# Reading a minibinder interface on 6-carboxy-5,6,7,8-tetrahydropterin synthase

The surface we set out to cover was mostly loops, with a little helix and strand, and it mixed hydrophobic side chains with charges and exposed backbone. It belonged to 6-carboxy-5,6,7,8-tetrahydropterin synthase from Clostridium, possibly one domain of the enzyme.

Target sequence: MRTGYKFKFYLNARHVAIIDGRASNIHPHTWELLINVGAKEDYTISFGEVEKEVQAYLANYEGSFLNEKEEFKDINPTMESIGKVLIPYIKDIISKKEMKFISMEISENPTRTYVIEE

Starting minibinder, 93 residues: GFDSLSPAELEKAAEKIIKKYSKKMRKYVAIVDAAGGGPVAEYAASKVGELYVPVNALRIYLKRLNDPEVSDADKQKIYQKIRKVLSEVERSQ

Modelled complex:
């Protein structure tokens, strides 16, 4: 039997996305992040620390205009690109707690999810 | 015109536009925040998007010009793309 955990977070921010050369209006989104990790036998100590550290990391973006944040200035911040910017920092948090990172999912609505797996 | 500018002059012109348009975007974002919705807020929100298009393109091109993996031939193509964006910005002003 294999066990694991899913951590769920929300990123609330505003952005402009460019699709087919056309920019959207600046508008808010709530992106849902789902972090899938493998369990270790004595994992309980790291649980609250992962939540606190990921939330602290995401707080840097809360309510902001993402396009003008340093990590986003030279990309087109689509859901997929946002996921790619966030994942190295989240993986680092997970690995430092000696948990196994499996995947990150990002969605901007309930019907469509972008998945990044190792 | 931008056709006669040297690479260094194109980069400086691009940086000037990025700075100018970023400032305008921040003013329109402040209008969106102050208006609380409605036609004024919608107009301002659309202006942020319009201003962002050239800013994003120029930032990407300038970053690529500083990438040591980008060939001299590709850099010349990037300068042409910068020239095109600056010309389009000039026509829209």
């Amino acid at each position: 039997m294999r066990t694991g955990y899913k951590f769920k977070f929300y990123l609330n921010a505003r952005h402009v996305a460019i699709i087919d050369g056309r920019a959207s209006n600046i508008h808010p989104h709530t992106w849902e992040l789902l972090i899938n990790v493998g369990a270790k036998e004595d994992y309980t100590i790291s649980f609250g620390e992962v939540e606190k550290e990921v939330q602290a990391y995401l707080a840097n973006y809360e309510g902001s205009f993402l396009n003008e944040k340093e990590e986003f200035k030279d990309i087109n911040p689509t859901m997929e690109s946002i996921g790619k910017v966030l994942i190295p920092y989240i993986k680092d948090i997970i690995s430092k707690k000696e948990m196994k990172f499996i995947s990150m999912e990002i969605s901007e609505n309930p019907t469509r999810t972008y998945v990044i797996e190792e | 015109g931008f056709d006669s500018l040297s690479p260094a002059e194109l980069e400086k012109a691009a940086e000037k536009i990025i700075k100018k348009y970023s400032k305008k975007m921040r003013k329109y974002v402040a209008i969106v925040d102050a208006a609380g919705g409605g036609p004024v807020a919608e107009y301002a929100a659309s202006k942020v998007g319009e201003l962002y298009v050239p800013v994003n393109a120029l930032r990407i091109y300038l970053k690529r010009l500083n990438d040591p993996e980008v060939s001299d031939a590709d850099k010349q193509k990037i300068y042409q793309k910068i020239r095109k964006v600056l010309s389009e910005v000039e026509r829209s002003q």

Every structure and outcome here was computed, with each swap's effect inferred from how a model rated the interface rather than from measurement.

Two binder helices met this surface. Helix 1 reached the target's R14 and F65, while helix 2 ran from N25 and I26, past V16 and I18, to the loop around D74. We compared each mutant with the working design, the best one up to that point. Throughout, "position" refers to the binder, and named residues are the target's unless marked otherwise.

## 1. Positions 45 and 63

The first mutant, A to R at position 45 with K to R at position 63, was a poorer predicted binder. The arginine at 45 added side-chain contact with the target's I26, and the one at 63 kept the salt bridge to D74 while hydrogen bonding to its backbone. These richer contacts did not explain the loss.

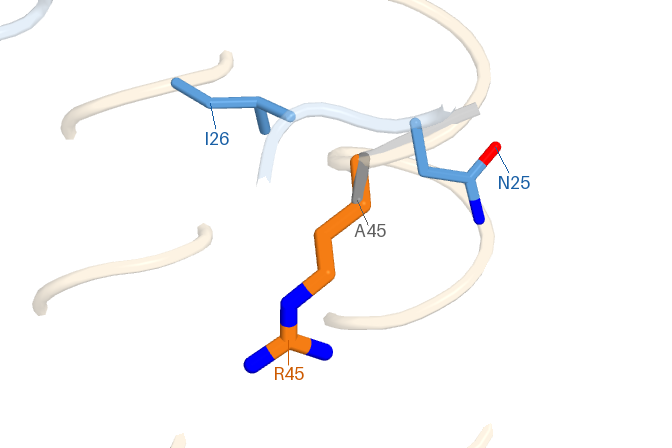
A to R at position 45 beside target N25 and I26, with the old side chain gray, the new one orange and target residues blue. Only one of the repeated predictions is pictured each time, with dashes for its possible hydrogen bonds; some don't hold up in repeat predictions, and the text doesn't count them.

## 2. Positions 42, 45 and 63

E to D at position 42, A to S at position 45 and K to R at position 63 were predicted to be harmful together. Position 42 still only grazed N25, serine kept alanine's contacts, and arginine again held D74. No cause stood out.

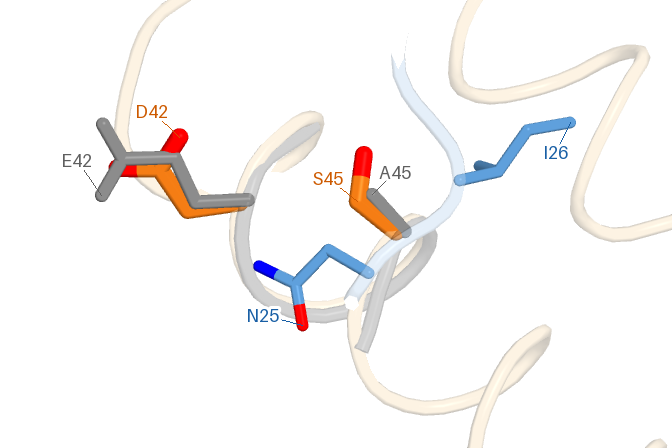
A to S at position 45 and E to D at position 42, near target N25 and I26.

## 3. Positions 45 and 63

A to L at position 45, with K to R at position 63, brought a large predicted loss. The model could not place this binder reliably. Only position 45 differed from mutant 1, so leucine was tolerated less well than arginine. Perhaps its branched tip fitted badly where the binder's backbone hydrogen bonded to that of I26.

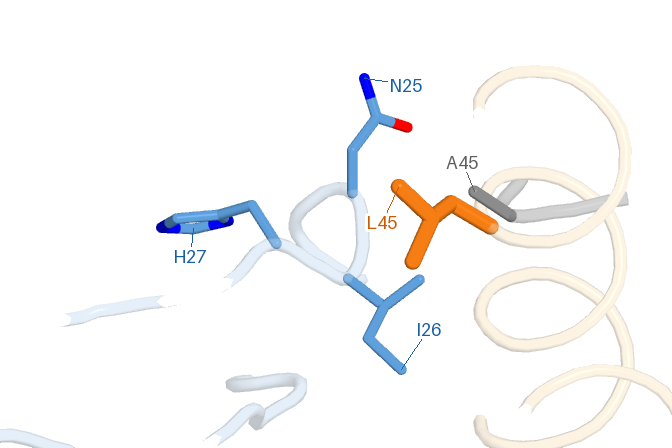
A to L at position 45, with target N25, I26 and H27.

## 4. Positions 22, 59 and 63

Next came S to V at position 22, R to Y at position 59 and K to F at position 63, a much poorer predicted binder. No dependable arrangement emerged. The aromatic rings could not replace the salt bridges to E68 and D74, which may have contributed.

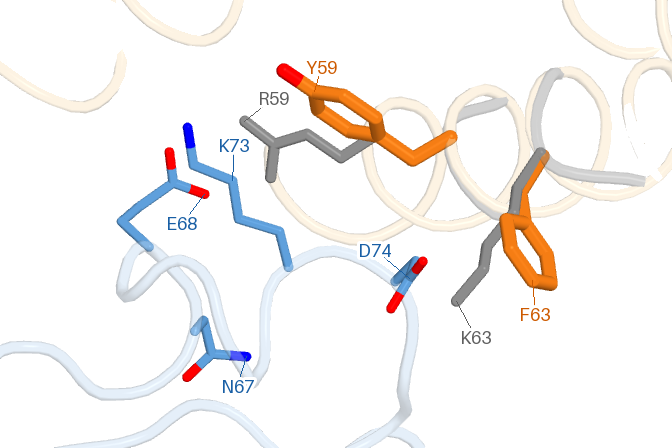
R to Y at position 59 and K to F at position 63, overlaid on the earlier pose with target N67, E68, K73 and D74.

## 5. Positions 28, 46 and 59

Y to N at position 28, S to K at position 46 and R to N at position 59 gave a predicted gain. Position 28 stayed off the target, and 46 only brushed N25. The old arginine had paired with E68 but sat near the positive K73. Neutral asparagine instead hydrogen bonded to K73's backbone and touched D74, while the binder's R26 took over the E68 salt bridge.

Relief of repulsion was a plausible reason, though no swap was tested alone. Despite losing the hydrogen bond from binder Y52 to N67, this mutant became the working design.

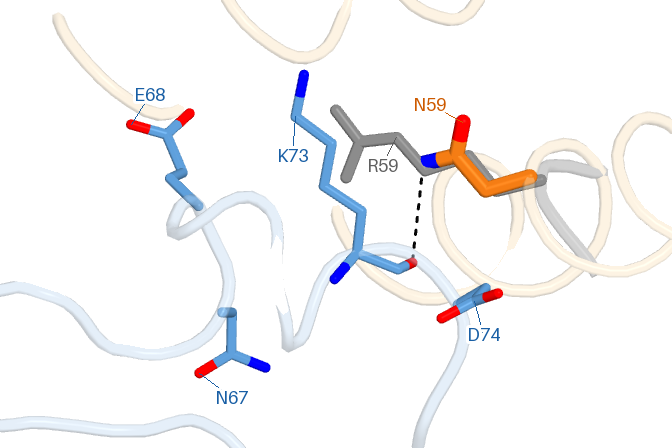
R to N at position 59, with target N67, E68, K73 and D74.

## 6. Positions 22, 25 and 56

S to Y at position 22, M to K at position 25 and N to Y at position 56 were predicted to be very harmful. The complex was too uncertain to read. The first two sites had skirted E68, while the asparagine had touched I18 and bonded to I75's backbone, where tyrosine may have been too bulky.

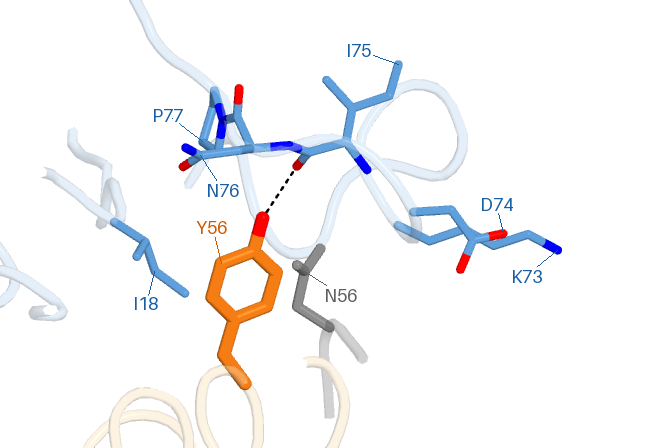
N to Y at position 56, with target I18 and the stretch from K73 to P77.

## 7. Positions 48 and 59

A large predicted loss followed V to R at position 48 and N to P at position 59. The model found no convincing placement. Either swap was suspect: arginine put a charge where valine had nestled against the hydrophobic I26 and F65, and proline tends to disrupt helices.

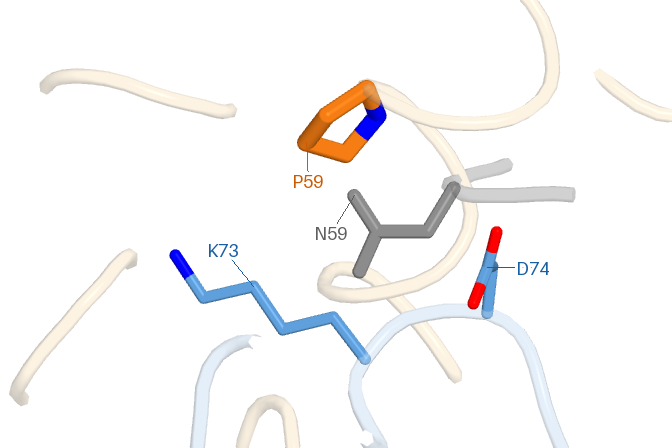
N to P at position 59, overlaid on the earlier pose with target K73 and D74.

## 8. Positions 33 and 63

With D to E at position 33 and K to N at position 63, we had a far poorer predicted binder. Its binding mode was unresolved. Both swaps altered salt bridge partners, lengthening the acid facing R14 and removing the charge facing D74, and their effects could not be separated.

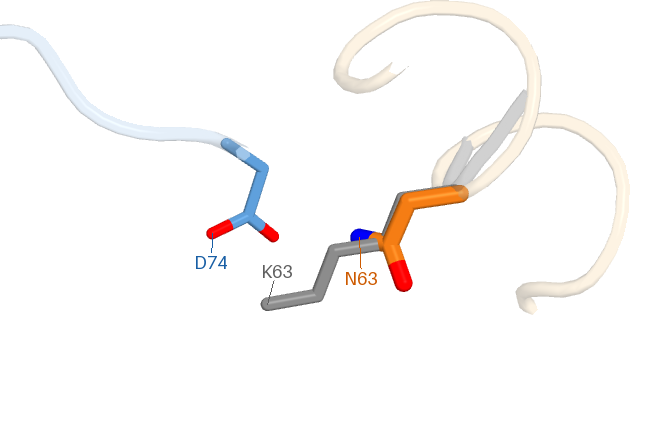
K to N at position 63, overlaid on the earlier pose with target D74.

## 9. Positions 49 and 53

G to N at position 49 and V to T at position 53 produced a large predicted loss. Docking was again uncertain. Glycine had lain just beside V16, A23 and S24, possibly leaving little room for a side chain, and threonine added a hydroxyl where valine had met the nonpolar A23.

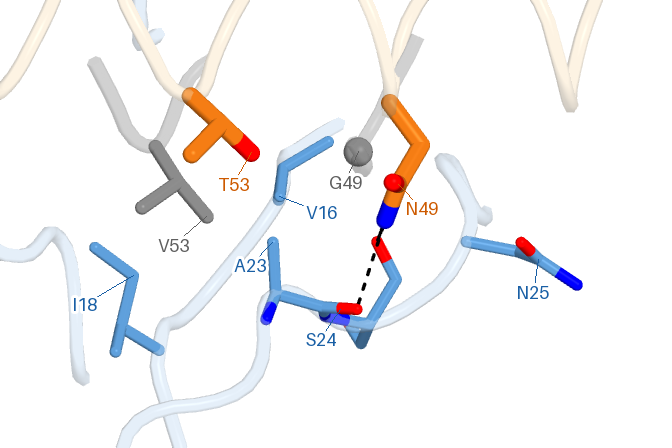
G to N at position 49 and V to T at position 53, with target V16, I18, A23, S24 and N25.

## 10. Positions 45 and 56

A to V at position 45 and N to F at position 56 were predicted to be harmful. Valine touched N25 and I26, and phenylalanine spread over I18, D74, I75 and N76. However, position 45 lost its hydrogen bond to I26, and both 56 and binder Y52 lost theirs to I75. Those losses may have outweighed the extra contact and Y52's recovered bond to N67.

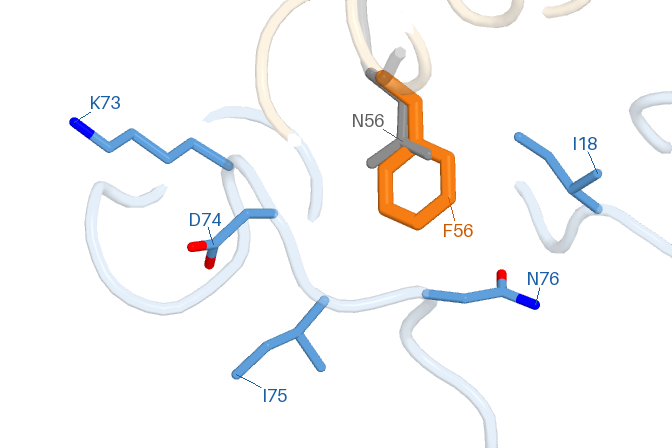
N to F at position 56, with target I18 and K73 through N76.

## 11. Positions 21 and 56

Y to N at position 21 and N to L at position 56 made a much better predicted binder. Position 21 had no lasting target contact either way. Leucine gave up asparagine's I18 contact and I75 hydrogen bond, but settled against D74, I75 and N76. Binder M25 now met F65, and binder Y52 regained its bond to N67 while keeping the one to I75.

Leucine seemed to fit the loop without disturbing its neighbours, although position 21 may have helped indirectly. We carried both swaps into the working design.

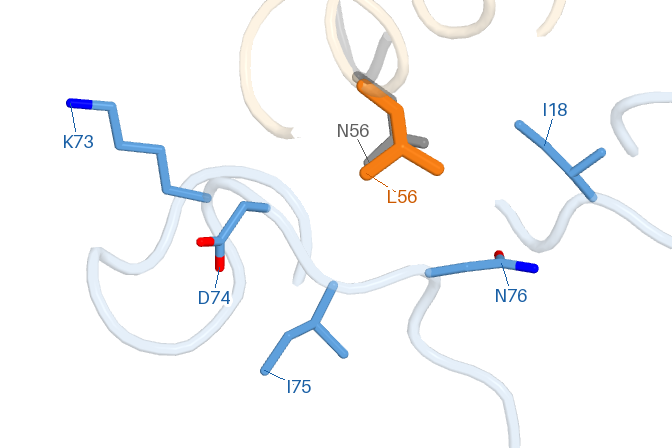
N to L at position 56, with target I18 and K73 through N76.

## 12. Positions 56 and 60

L to A at position 56 and I to Y at position 60 were predicted to be strongly harmful. Alanine left the D74 loop and scarcely reached I18, while tyrosine only skimmed D74, where isoleucine had rested. Both sites appeared to have loosened their hold.

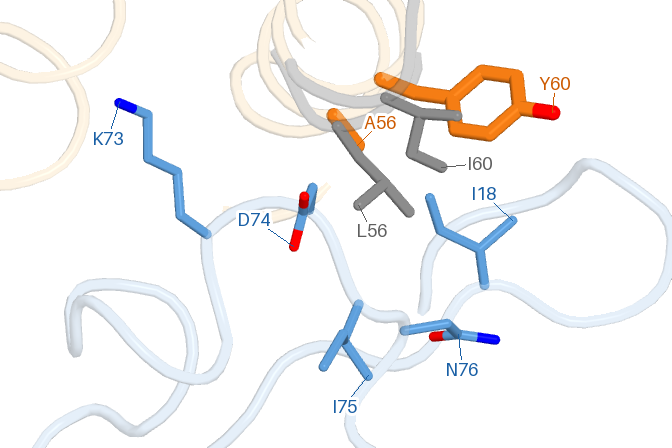
L to A at position 56 and I to Y at position 60, with target I18 and K73 through N76.

## 13. Positions 33, 45 and 46

Combining D to E at position 33, A to N at position 45 and K to L at position 46 caused a large predicted loss. The R14 salt bridge survived, but 46 drifted from N25, and the backbone-to-backbone bond at 45 gave way to a different hydrogen bond with I26. Binder V29 and V32 gained I26, while binder V48 lost F65 and binder Y52 lost its I75 bond, suggesting an unfavorable shift.

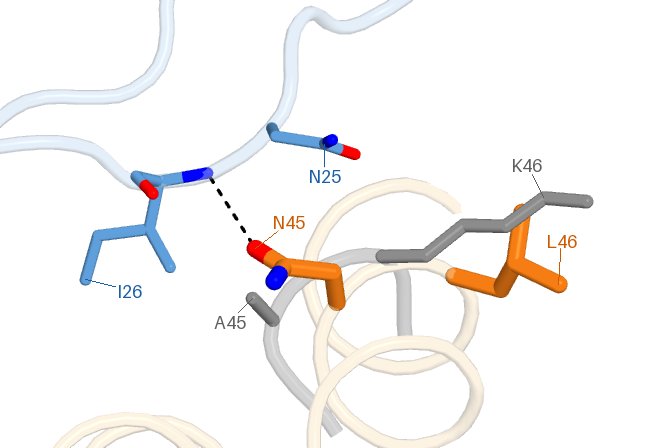
A to N at position 45 and K to L at position 46, with target N25 and I26.

## 14. Positions 33, 46 and 59

D to F at position 33, K to S at position 46 and N to Y at position 59 yielded a far poorer predicted binder. Serine stayed at the fringe of N25. The rings touched their predecessors' partners, but the R14 salt bridge and K73 backbone bond vanished, and binder K63 sat less closely against D74. Contact alone apparently could not replace polar pairing.

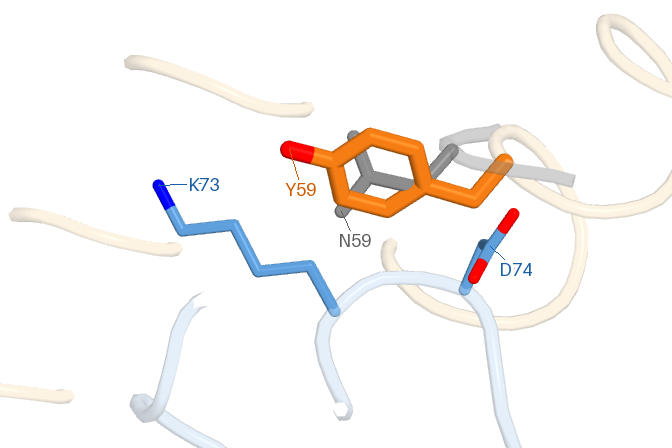
N to Y at position 59, with target K73 and D74.

## 15. Positions 20, 53 and 56

K to L at position 20, V to E at position 53 and L to N at position 56 led to a steep predicted loss. Position 20 remained off the interface. Glutamate traded I18 for A23, and binder A45 eased away from N25. Asparagine recovered its I75 hydrogen bond but lacked leucine's snug fit, consistent with shape mattering more there.

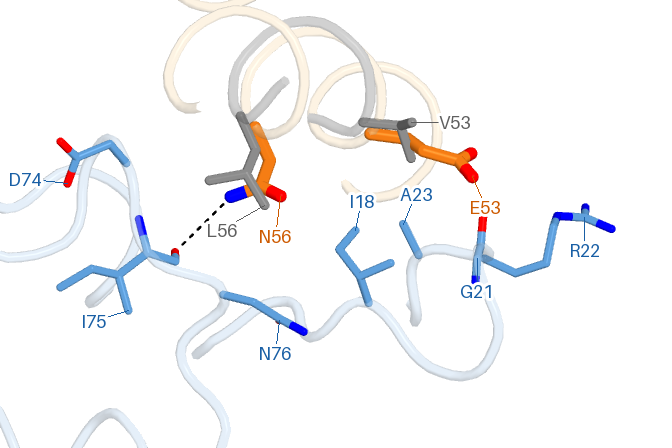
L to N at position 56 and V to E at position 53, with target I18, G21 through A23 and D74 through N76.

## 16. Positions 46, 48 and 52

K to Y at position 46, V to T at position 48 and Y to F at position 52 were predicted to be very harmful. Position 46 stayed marginal, binder A45 lost N25, and threonine brought polarity to I26 and F65. Phenylalanine kept the ring contacts and added P77, but without a hydroxyl it bonded to neither N67 nor I75, a likely cost.

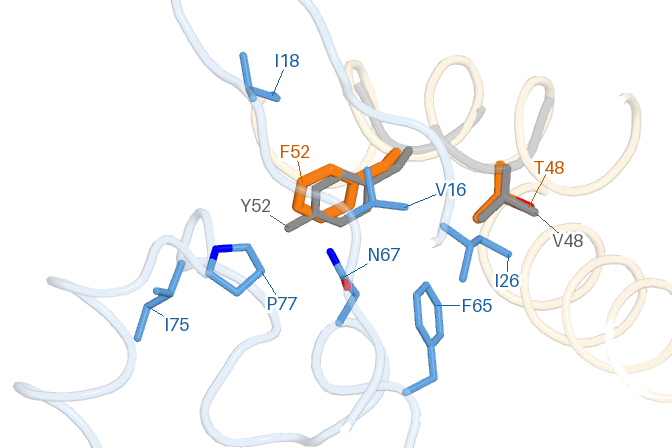
Y to F at position 52 and V to T at position 48, with target V16, I18, I26, F65, N67, I75 and P77.

## 17. Positions 42 and 63

E to R at position 42 with K to Y at position 63 made a poorer predicted binder. Position 42 still hardly met N25. Tyrosine lay against D74 without a salt bridge, and binder Y52 lost its I75 bond; either could have mattered.

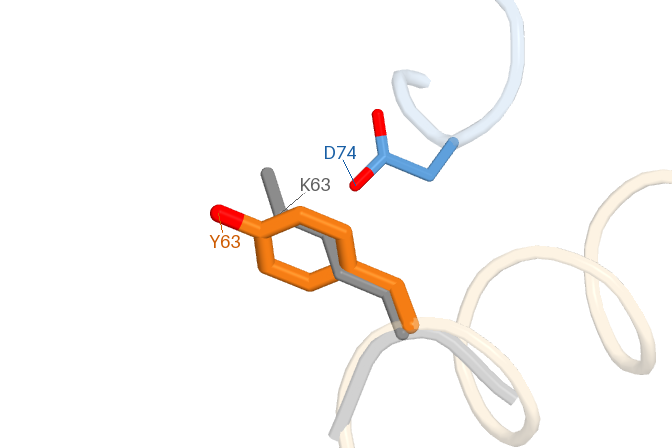
K to Y at position 63, with target D74.

## 18. Positions 56, 59 and 60

L to M at position 56, N to R at position 59 and I to L at position 60 resulted in a large predicted loss. Leucine at 60 kept D74, but methionine exchanged D74 and N76 for I18. Arginine dropped the K73 backbone bond and again placed like charges together, echoing our reading of mutant 5.

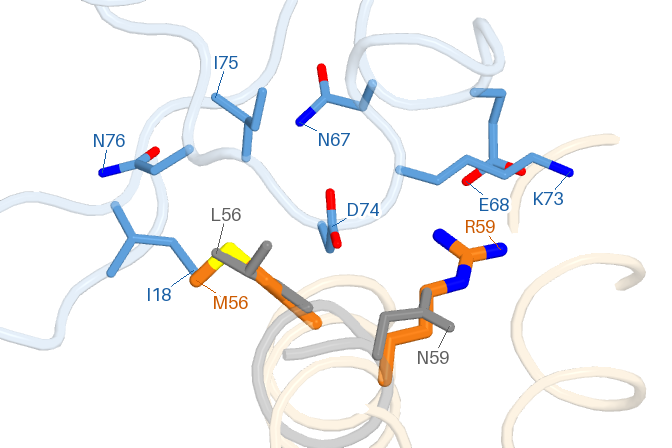
L to M at position 56 and N to R at position 59, with target I18, N67, E68 and K73 through N76.

## What this target wanted

Mutant 11 was the best overall, a far better predicted binder than the start, with a confidently modelled interface. It carried N at positions 21, 28 and 59, K at 46 and L at 56.

Final sequence: GFDSLSPAELEKAAEKIIKKNSKKMRKNVAIVDAAGGGPVAEYAAKKVGELYVPVLALNIYLKRLNDPEVSDADKQKIYQKIRKVLSEVERSQ

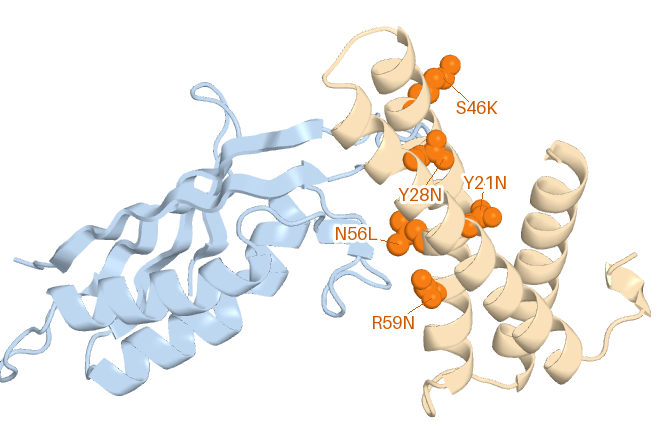
The final complex, with the target pale blue, the binder pale orange and side chains changed from the start as orange spheres.

Because swaps came in groups, the lessons for individual positions remained inferences. The predictions favored alanine at 45, backbone to backbone with I26, and glycine at 49. They favored hydrophobic residues at 25, 29 and 48 around F65, valine at 53 against I18, and tyrosine at 52, bonding to N67 and I75. Along the D74 loop they favored leucine at 56, neutral asparagine at 59 and isoleucine at 60. Aspartate at 33 and lysine at 63 supplied salt bridges to R14 and D74.

The predictions weighed against enlarging 45 or 49, adding polarity at 48 or 53, removing the hydroxyl at 52, placing positive charge beside K73, and putting aromatic rings at 33, 56, 59, 60 or 63. They favored a close fit that preserved the hydrogen bonds to the target's backbone at I26, K73 and I75.